Mutations in a nanobody designed against a DUF2147 domain-containing protein

The target was a DUF2147 domain-containing protein from a Cytophagales bacterium.

Target sequence: MKSLLIILGLTLIGQSALAQQTGSIEGKWRDNEKNAVVLIYKQDGKYYGKLVAADDPKKNAHIQQNTIIVLDAFEWEEDDEYCCGTLYQPEEDRRLDGSLELLDNNTLEVTGYWGWFSGSRDWTRIKD

Starting nanobody, numbered sequentially along the chain: QVQLVESGGGLVQAGGSLRLSCAASGSVFDFKTMGWYRQAPGKQREVVATSTRQLTTTYADSVKGRFTISRDNDKNTVDLQMNNLKPEDTADYYCRATARISASGRGTYWGQGTQVTVSS

Predicted complex (target, then binder):
């Protein structure tokens, strides 16, 4: 139990690998519904996601000429969860409070909130 | 209001088995990690086993191979099957759950505890 007391949150004290940040959300992700690619990056302690590709040439040209942030200022909260950021849906010009959860190394759950309601969808990691 | 209700504790002889059950309810968007912790007299509370919403489990080294955590996301229950019990497993056992309660907020919740006593 000495290791439990000393590493109180590492293996035994309360938090497993799942209670600690077990993976990174940084990298490229496919928004499967929109068929678009988002690059998640960390800046000044917060996480952002910018559009980097779409399957429509006109959308791709627009993305190359403009920076479009679709995940804005998310913060790691606990475990594999991120809070406190804004989801931007450029086609609807709509902004929602959001949360993110890394379900496994290759699956990110993206949740939007409006009042008492929420909706979620999964993004799939694009491996290099 | 979130409530965690534990059951299944009791007195058992060494080598025996018990199954603890915990049911979570409340106005939350989602229950996240759920698990079992224990506290023996005069000692600090320690983790026994946890399960994520995706059913990924972890166990304390002292219970691996003897205890099995299981979770039912439809009922929001988490059970702990305890086999080959030893006197050092004697403790108050607590259910713990975290939950998303708003876009920006989480809650951490504990049950009242259920006593497990393992006699030699």
């Amino acid at each position: 139990m000495k290791s439990l007391l000393i590493i109180l949150g590492l293996t035994l004290i309360g938090q497993s690998a799942l209670a600690q940040q077990t993976g990174s959300i940084e990298g490229k992700w496919r928004d499967n519904e929109k068929n678009a690619v988002v690059l998640i990056y960390k800046q000044d302690g917060k996480y952002y996601g910018k559009l980097v590709a779409a399957d429509d040439p006109k959308k791709n040209a627009h993305i190359q000429q403009n920076t479009i942030i679709v995940l804005d200022a998310f913060e790691w909260e606990e475990d594999d969860e991120y809070c406190c950021g804004t989801l931007y849906q450029p086609e609807e010009d709509r902004r929602l409070d959001g949360s993110l959860e890394l379900l496994d190394n290759n699956t990110l759950e993206v949740t939007g909130y409006w009042g008492w309601f929420s909706g979620s969808r999964d993004w799939t990691r694009i491996k290099d | 209001q979130v409530q965690l209700v534990e059951s299944g504790g009791g007195l058992v002889q060494a080598g025996g088995s018990l199954r603890l059950s915990c049911a979570a309810s409340g106005s939350v968007f989602d229950f996240k990690t759920m698990g079992w912790y224990r506290q023996a007299p005069g000692k600090q509370r320690e983790v026994v086993a946890t399960s994520t919403r995706q059913l990924t489990t972890t166990y304390a080294d002292s219970v691996k191979g003897r205890f099995t955590i299981s979770r039912d996301n439809d009922k929001n229950t988490v059970d702990l099957q305890m086999n080959n019990l030893k006197p050092e497993d004697t403790a108050d056992y607590y259910c713990r759950a975290t939950a998303r309660i708003s876009a920006s907020g989480r809650g951490t919740y504990w049950g009242q505890g259920t006593q497990v006593t393992v006699s030699s």

All structures were predicted, and the binding outcomes came from scoring their interfaces, not from measurement.

(1) The mutant carrying Q54L, T58Y and S104R was inferior by the score to the starting design, which remained the parent sequence. In the parent, binder Gln54 in CDR2 had rested against target Leu103, binder Thr58 had no stable partner, and Ser104 in CDR3 had grazed target Glu77, Cys83 and Cys84. The mutant could not be placed reliably on the target, so the loss could not be traced to a particular contact or mutation.

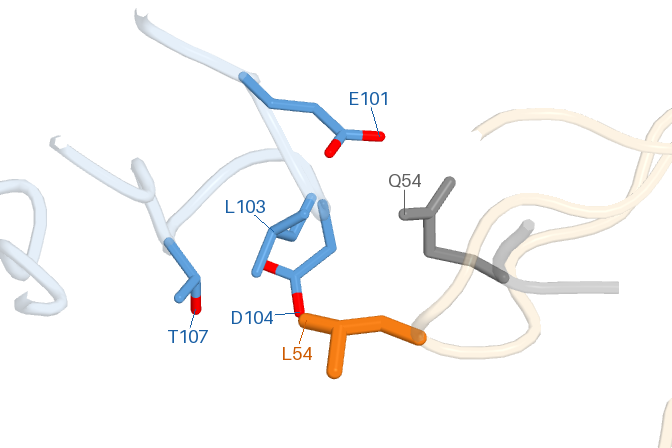
Q54L is shown with target Glu101, Leu103, Asp104 and Thr107, with the old side chain in gray, the new one in orange and target residues in blue. Only one of the repeated predictions is pictured each time, with dashes for its possible hydrogen bonds; the description keeps to bonds found in a majority of the models.

(2) Combining T52A, S104E and G105Y was predicted to weaken binding, and the mutant was dropped. Binder Thr52 in CDR2 had made no consistent contact, while Ser104 and Gly105 in CDR3 had both brushed target Glu77. No dependable binding mode emerged. A new carboxylate near Glu77 may have been repelled, and replacing glycine with tyrosine may have constrained the loop, but neither effect was isolated.

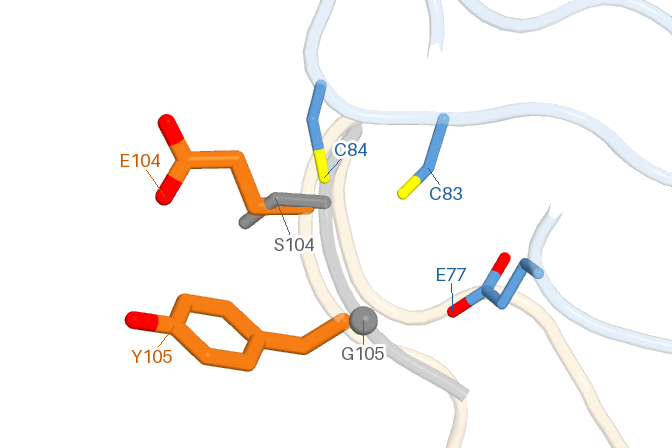
S104E and G105Y are shown with target Glu77, Cys83 and Cys84.

(3) With K32S, Q54L and T56L, the mutant outperformed the parent sequence in silico and replaced it. In CDR1, binder Lys32 had formed a salt bridge with target Glu101 and lain against Glu81, whereas the shorter Ser32 hydrogen-bonded to Glu101. In CDR2, Leu54 kept the contact with target Leu103, added a backbone-to-backbone hydrogen bond to it and reached Asp104 and Thr107. Binder Leu56 met target Thr22, Asp104 and Asn105, where threonine had found no regular partner. The nanobody also shifted: its Thr33 met target Asp79, its Thr52 hydrogen-bonded to the Leu103 backbone and its Arg53 leaned on Leu103, while its Phe29 left target Tyr113 and Ser118. The added nonpolar surface plausibly seated CDR2 more closely along the Leu103 strand, although the gain belonged to the three mutations jointly.

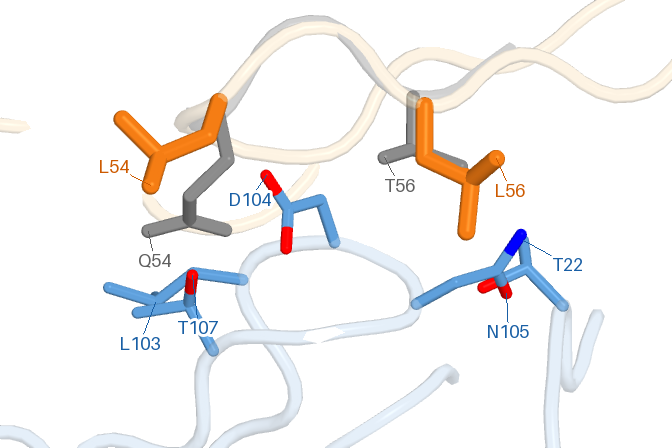
Q54L and T56L are shown with target Thr22, Leu103, Asp104, Asn105 and Thr107, with the old binder superposed on the new pose.

(4) S32N, S104H and R106N together were predicted to be harmful and were not kept. Binder Arg106 in CDR3 had formed salt bridges with target Glu78, Asp79 and Glu81, but neutral Asn106 offered only hydrogen bonds to Glu78 and Glu81. Binder Asn32 still touched target Glu101 but hydrogen-bonded to Glu81 instead, and binder Thr98 gained a bond to Glu81 too. Binder His104 made only glancing contacts. The new hydrogen bonds apparently did not make up for removing a positive charge from this acidic patch.

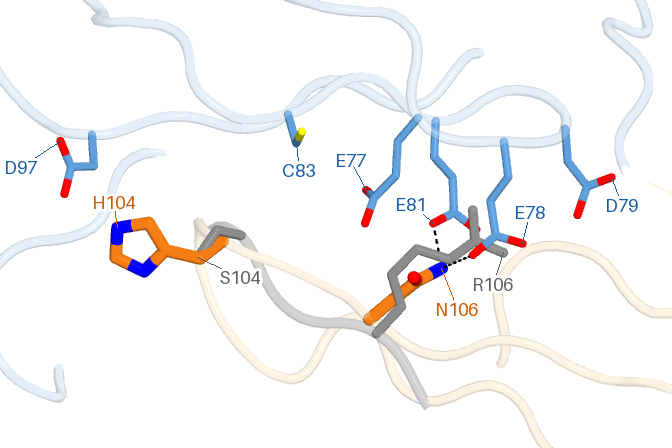
R106N and S104H are shown with target Glu77, Glu78, Asp79, Glu81, Cys83 and Asp97.

(5) The CDR3 mutations R96W, R100Y and S102N gave a mutant that was far inferior by the score and was discarded. Binder Arg96 had paired with target Glu78 and Asp79, and binder Arg100 with Glu77 and Glu81, while binder Ser102 had only skimmed target Tyr113. The mutant had no well-defined position on the target. Tryptophan and tyrosine supply bulk without charge, so the loss of these salt bridges was a likely cause.

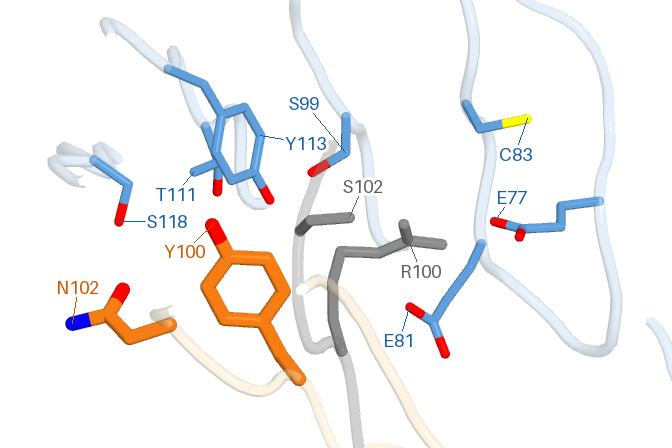
R100Y and S102N are superposed on the earlier design's pose, with target Glu77, Glu81, Cys83, Ser99, Thr111, Tyr113 and Ser118.

(6) The single mutation L55G was predicted to strengthen binding and entered the parent sequence. Position 55 in CDR2 made only marginal contact with target Leu103, both before and after. Elsewhere, binder Thr52 gained a contact with target Asp80, and binder Arg106 lost its hydrogen bond to the Glu78 backbone. These small changes did not clearly explain the result. Glycine permits backbone angles that leucine disfavors and may have eased the turn between binder Leu54 and Leu56.

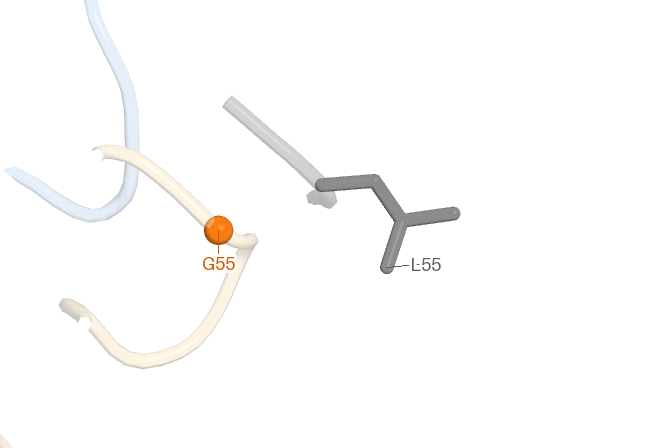
L55G is shown with no target residue close enough to be drawn.

(7) A mutant with S32K, R53K and L54R underperformed by a wide margin in silico, leaving the parent sequence unchanged. Binder Ser32 had hydrogen-bonded to target Glu101, binder Arg53 had bridged Glu101 and Glu109, and binder Leu54 had covered Leu103, Asp104 and Thr107. The new complex was too uncertain to assign contacts. Lysine may have spanned the two carboxylates less well than arginine, and a charged residue at 54 may have suited Leu103 poorly. Extra positive charge was thus not automatically favored on this acidic surface.

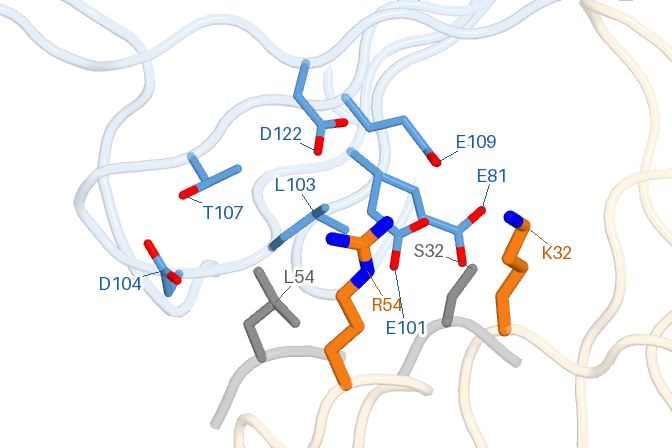
L54R and S32K are shown with target Glu81, Glu101, Leu103, Asp104, Thr107, Glu109 and Asp122.

(8) Introducing S32T, R96H and R106N was predicted to weaken binding greatly, and the set was rejected. No reliable pose was found. Threonine retained a hydroxyl like the one binder Ser32 had presented to target Glu101. However, asparagine and the mostly neutral histidine were poor substitutes for binder Arg106 and Arg96, which between them had paired with target Glu78, Asp79 and Glu81. Lost charge pairing was the more likely explanation.

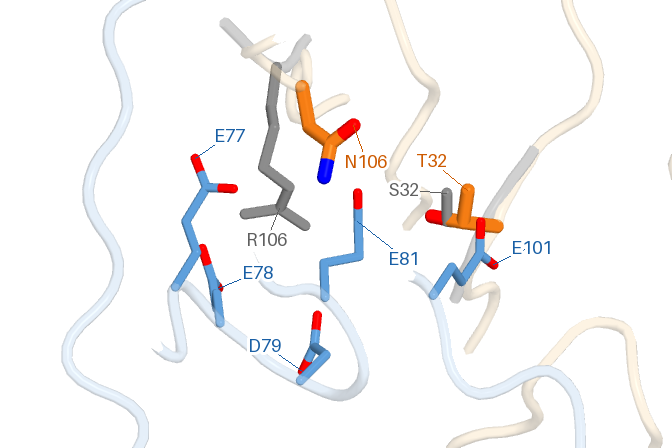
R106N and S32T are superposed on the earlier design's pose, with target Glu77, Glu78, Asp79, Glu81 and Glu101.

(9) In CDR2, the combination of T52A, L54S and T58V was far inferior by the score and was not carried forward. Binder Ala52 lacked threonine's hydrogen bond to the target Leu103 backbone and lay against Asp79. Binder Ser54 hydrogen-bonded to target Asp80, giving up leucine's packing and backbone bond at Leu103, and binder Val58 contacted target Gln20 in place of Thr22. As the nanobody moved, its Leu56 lost target Asp104 and Asn105, while its Ala103 reached Asp97 and Gly98. The pattern suggested that CDR2 had lost its hold on the Leu103 strand and that the new contacts did not compensate.

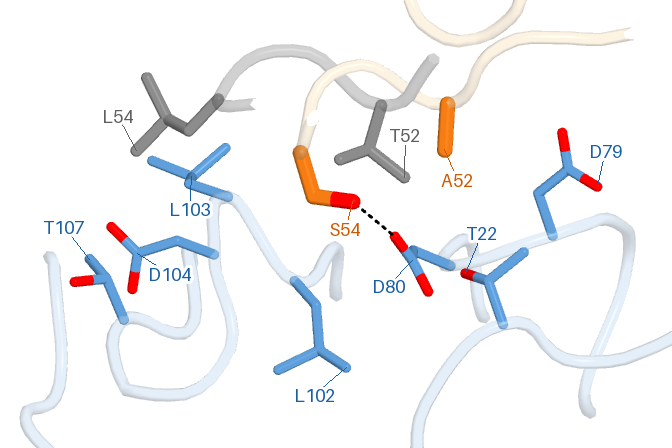
L54S and T52A are shown with target Thr22, Asp79, Asp80, Leu102, Leu103, Asp104 and Thr107.

(10) D30A, S104R and G105R were jointly predicted to be helpful, and this mutant became the parent sequence. Binder Arg104 settled against target Cys84, where serine had merely grazed Glu77. Binder positions 30 in CDR1 and 105 in CDR3 had no persistent contact before or after, and no new salt bridge appeared. Removing an acid and adding two arginines may have improved long-range attraction to the acidic site. S104R had also been part of the inferior mutant 1, so its own contribution remained unresolved.

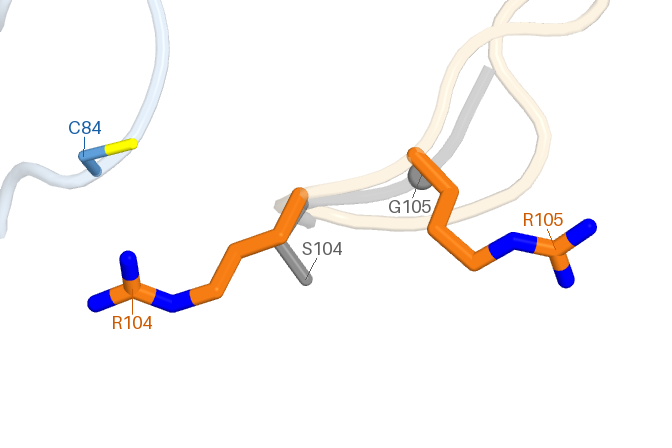
S104R and G105R are shown with target Cys84.

(11) The mutant bearing L54F, A103I and R106D underperformed severely in silico and was set aside. Its placement on the target was uncertain. Aspartate put a negative charge where binder Arg106 had faced target Glu78, Asp79 and Glu81, making repulsion plausible. Larger side chains might also have crowded the contacts of binder Leu54 with target Leu103 and of binder Ala103 with target Tyr113.

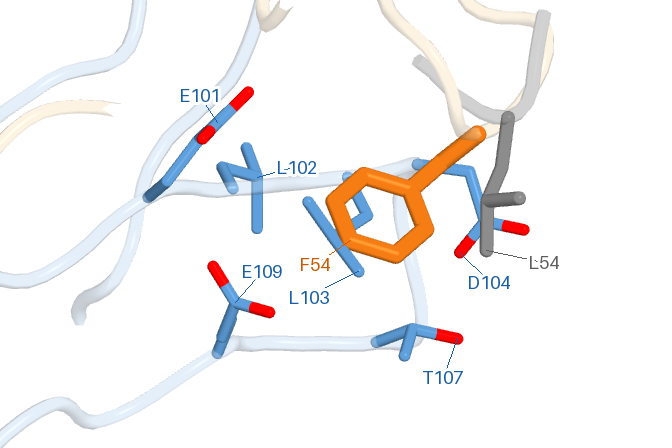
L54F is superposed on the earlier design's pose, with target Glu101, Leu102, Leu103, Asp104, Thr107 and Glu109.

(12) R96V, A103I and R106A were predicted to be very harmful in combination, so the parent sequence was retained. Nonpolar residues replaced two binder arginines that had engaged target Glu78, Asp79 and Glu81, and no convincing complex resulted. This agreed with a need for positive charge at that patch, although a poor fit of binder Ile103 against target Tyr113 could not be excluded.

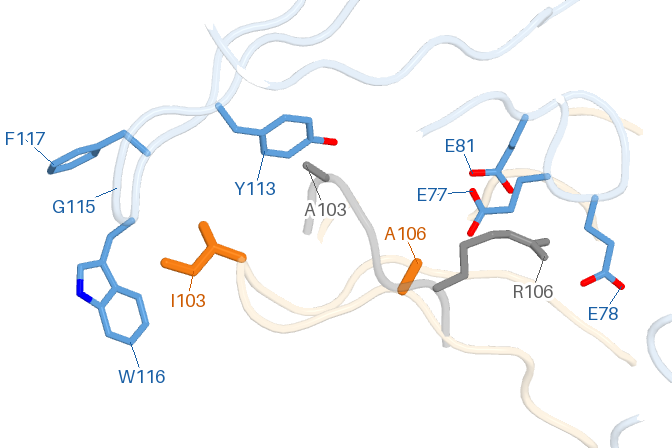
A103I and R106A are superposed on the earlier design's pose, with target Glu77, Glu78, Glu81, Tyr113, Gly115, Trp116 and Phe117.

(13) On its own, T58Y was predicted to be harmless but brought no clear gain and was not adopted. Binder Thr58 had touched target Thr22, and the longer Tyr58 touched Gln20 instead, apparently exchanging one contact for another of similar value. Each mutation of mutant 1 had now appeared in a neutral or superior design, suggesting that their effects depended on the surrounding sequence.

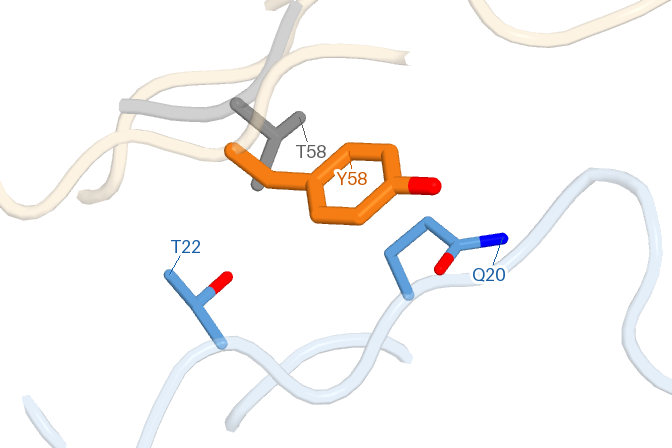
T58Y is shown with target Gln20 and Thr22.

(14) The set L56I, S102Y and R106K was predicted to weaken binding markedly and was not kept. Binder Ile56 retained leucine's partners and added target Leu102, while binder Tyr102 lay against target Tyr113 and hydrogen-bonded to the Gly115 backbone. Binder Lys106 preserved the salt bridges to target Glu78 and Glu81 but lost the one to Asp79, along with arginine's packing against Glu78 and Glu81. The broad guanidinium group of arginine may serve clustered carboxylates better than the amine of lysine. Even so, the contacts did not fully account for so large a decline.

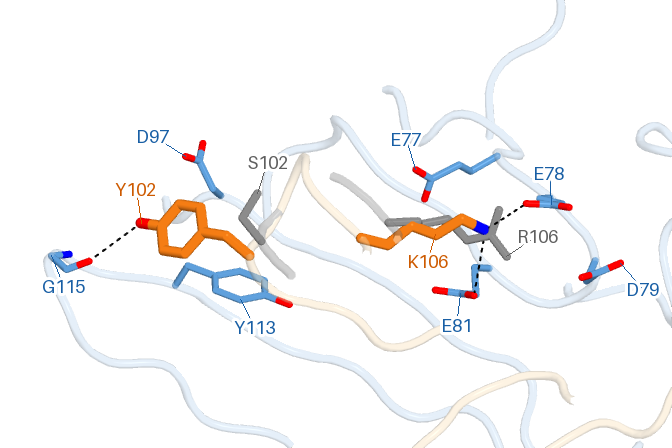
R106K and S102Y are shown with target Glu77, Glu78, Asp79, Glu81, Asp97, Tyr113 and Gly115.

(15) The G107A mutant was about level with the parent sequence by the score, and glycine was retained. Neither residue at this CDR3 position made a lasting contact with the target, so the added methyl group seemed to be accommodated without contributing to the interface.

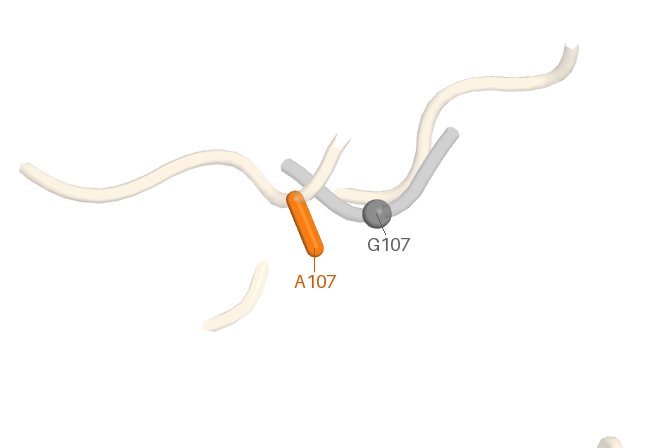
G107A is shown with no target residue close enough to be drawn.

The best design overall was mutant 10, which had accumulated D30A, K32S, Q54L, L55G, T56L, S104R and G105R. It was far superior to the starting nanobody by the score, and its interface was predicted with confidence.

Final sequence: QVQLVESGGGLVQAGGSLRLSCAASGSVFAFSTMGWYRQAPGKQREVVATSTRLGLTTYADSVKGRFTISRDNDKNTVDLQMNNLKPEDTADYYCRATARISARRRGTYWGQGTQVTVSS

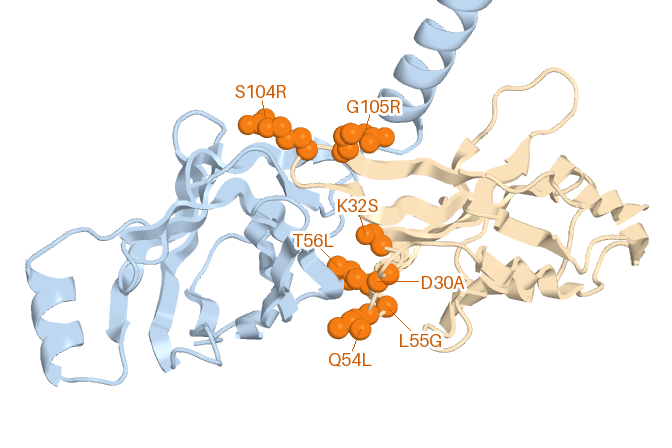
The whole final complex is shown with the target in pale blue, the binder in pale orange and side chains that differ from the start as orange spheres.

Against this target, the predictions favored arginines at binder positions 96, 100 and 106, paired with the acidic patch of target Glu77, Glu78, Asp79 and Glu81. Every mutant that replaced one of them was inferior, even with lysine at 106, although each also carried other mutations. Further arginines at binder positions 104 and 105 were favored together with removal of the acid at 30.

Around the target's Leu103 strand, the predictions favored a closely fitted CDR2. This comprised Thr52 bonding to the target backbone, Arg53 pairing with target Glu101 and Glu109, and leucines at 54 and 56 for packing. Glycine between those leucines was the only improvement isolated as a single mutation. A small polar residue at binder position 32 suited target Glu101, while binder positions 58 and 107 tolerated the single substitutions tested. The predictions disfavored combinations that removed the CDR3 arginines, put acids at binder positions 104 or 106, enlarged binder Ala103 to isoleucine, or replaced binder Leu54 with a small polar, charged or aromatic side chain.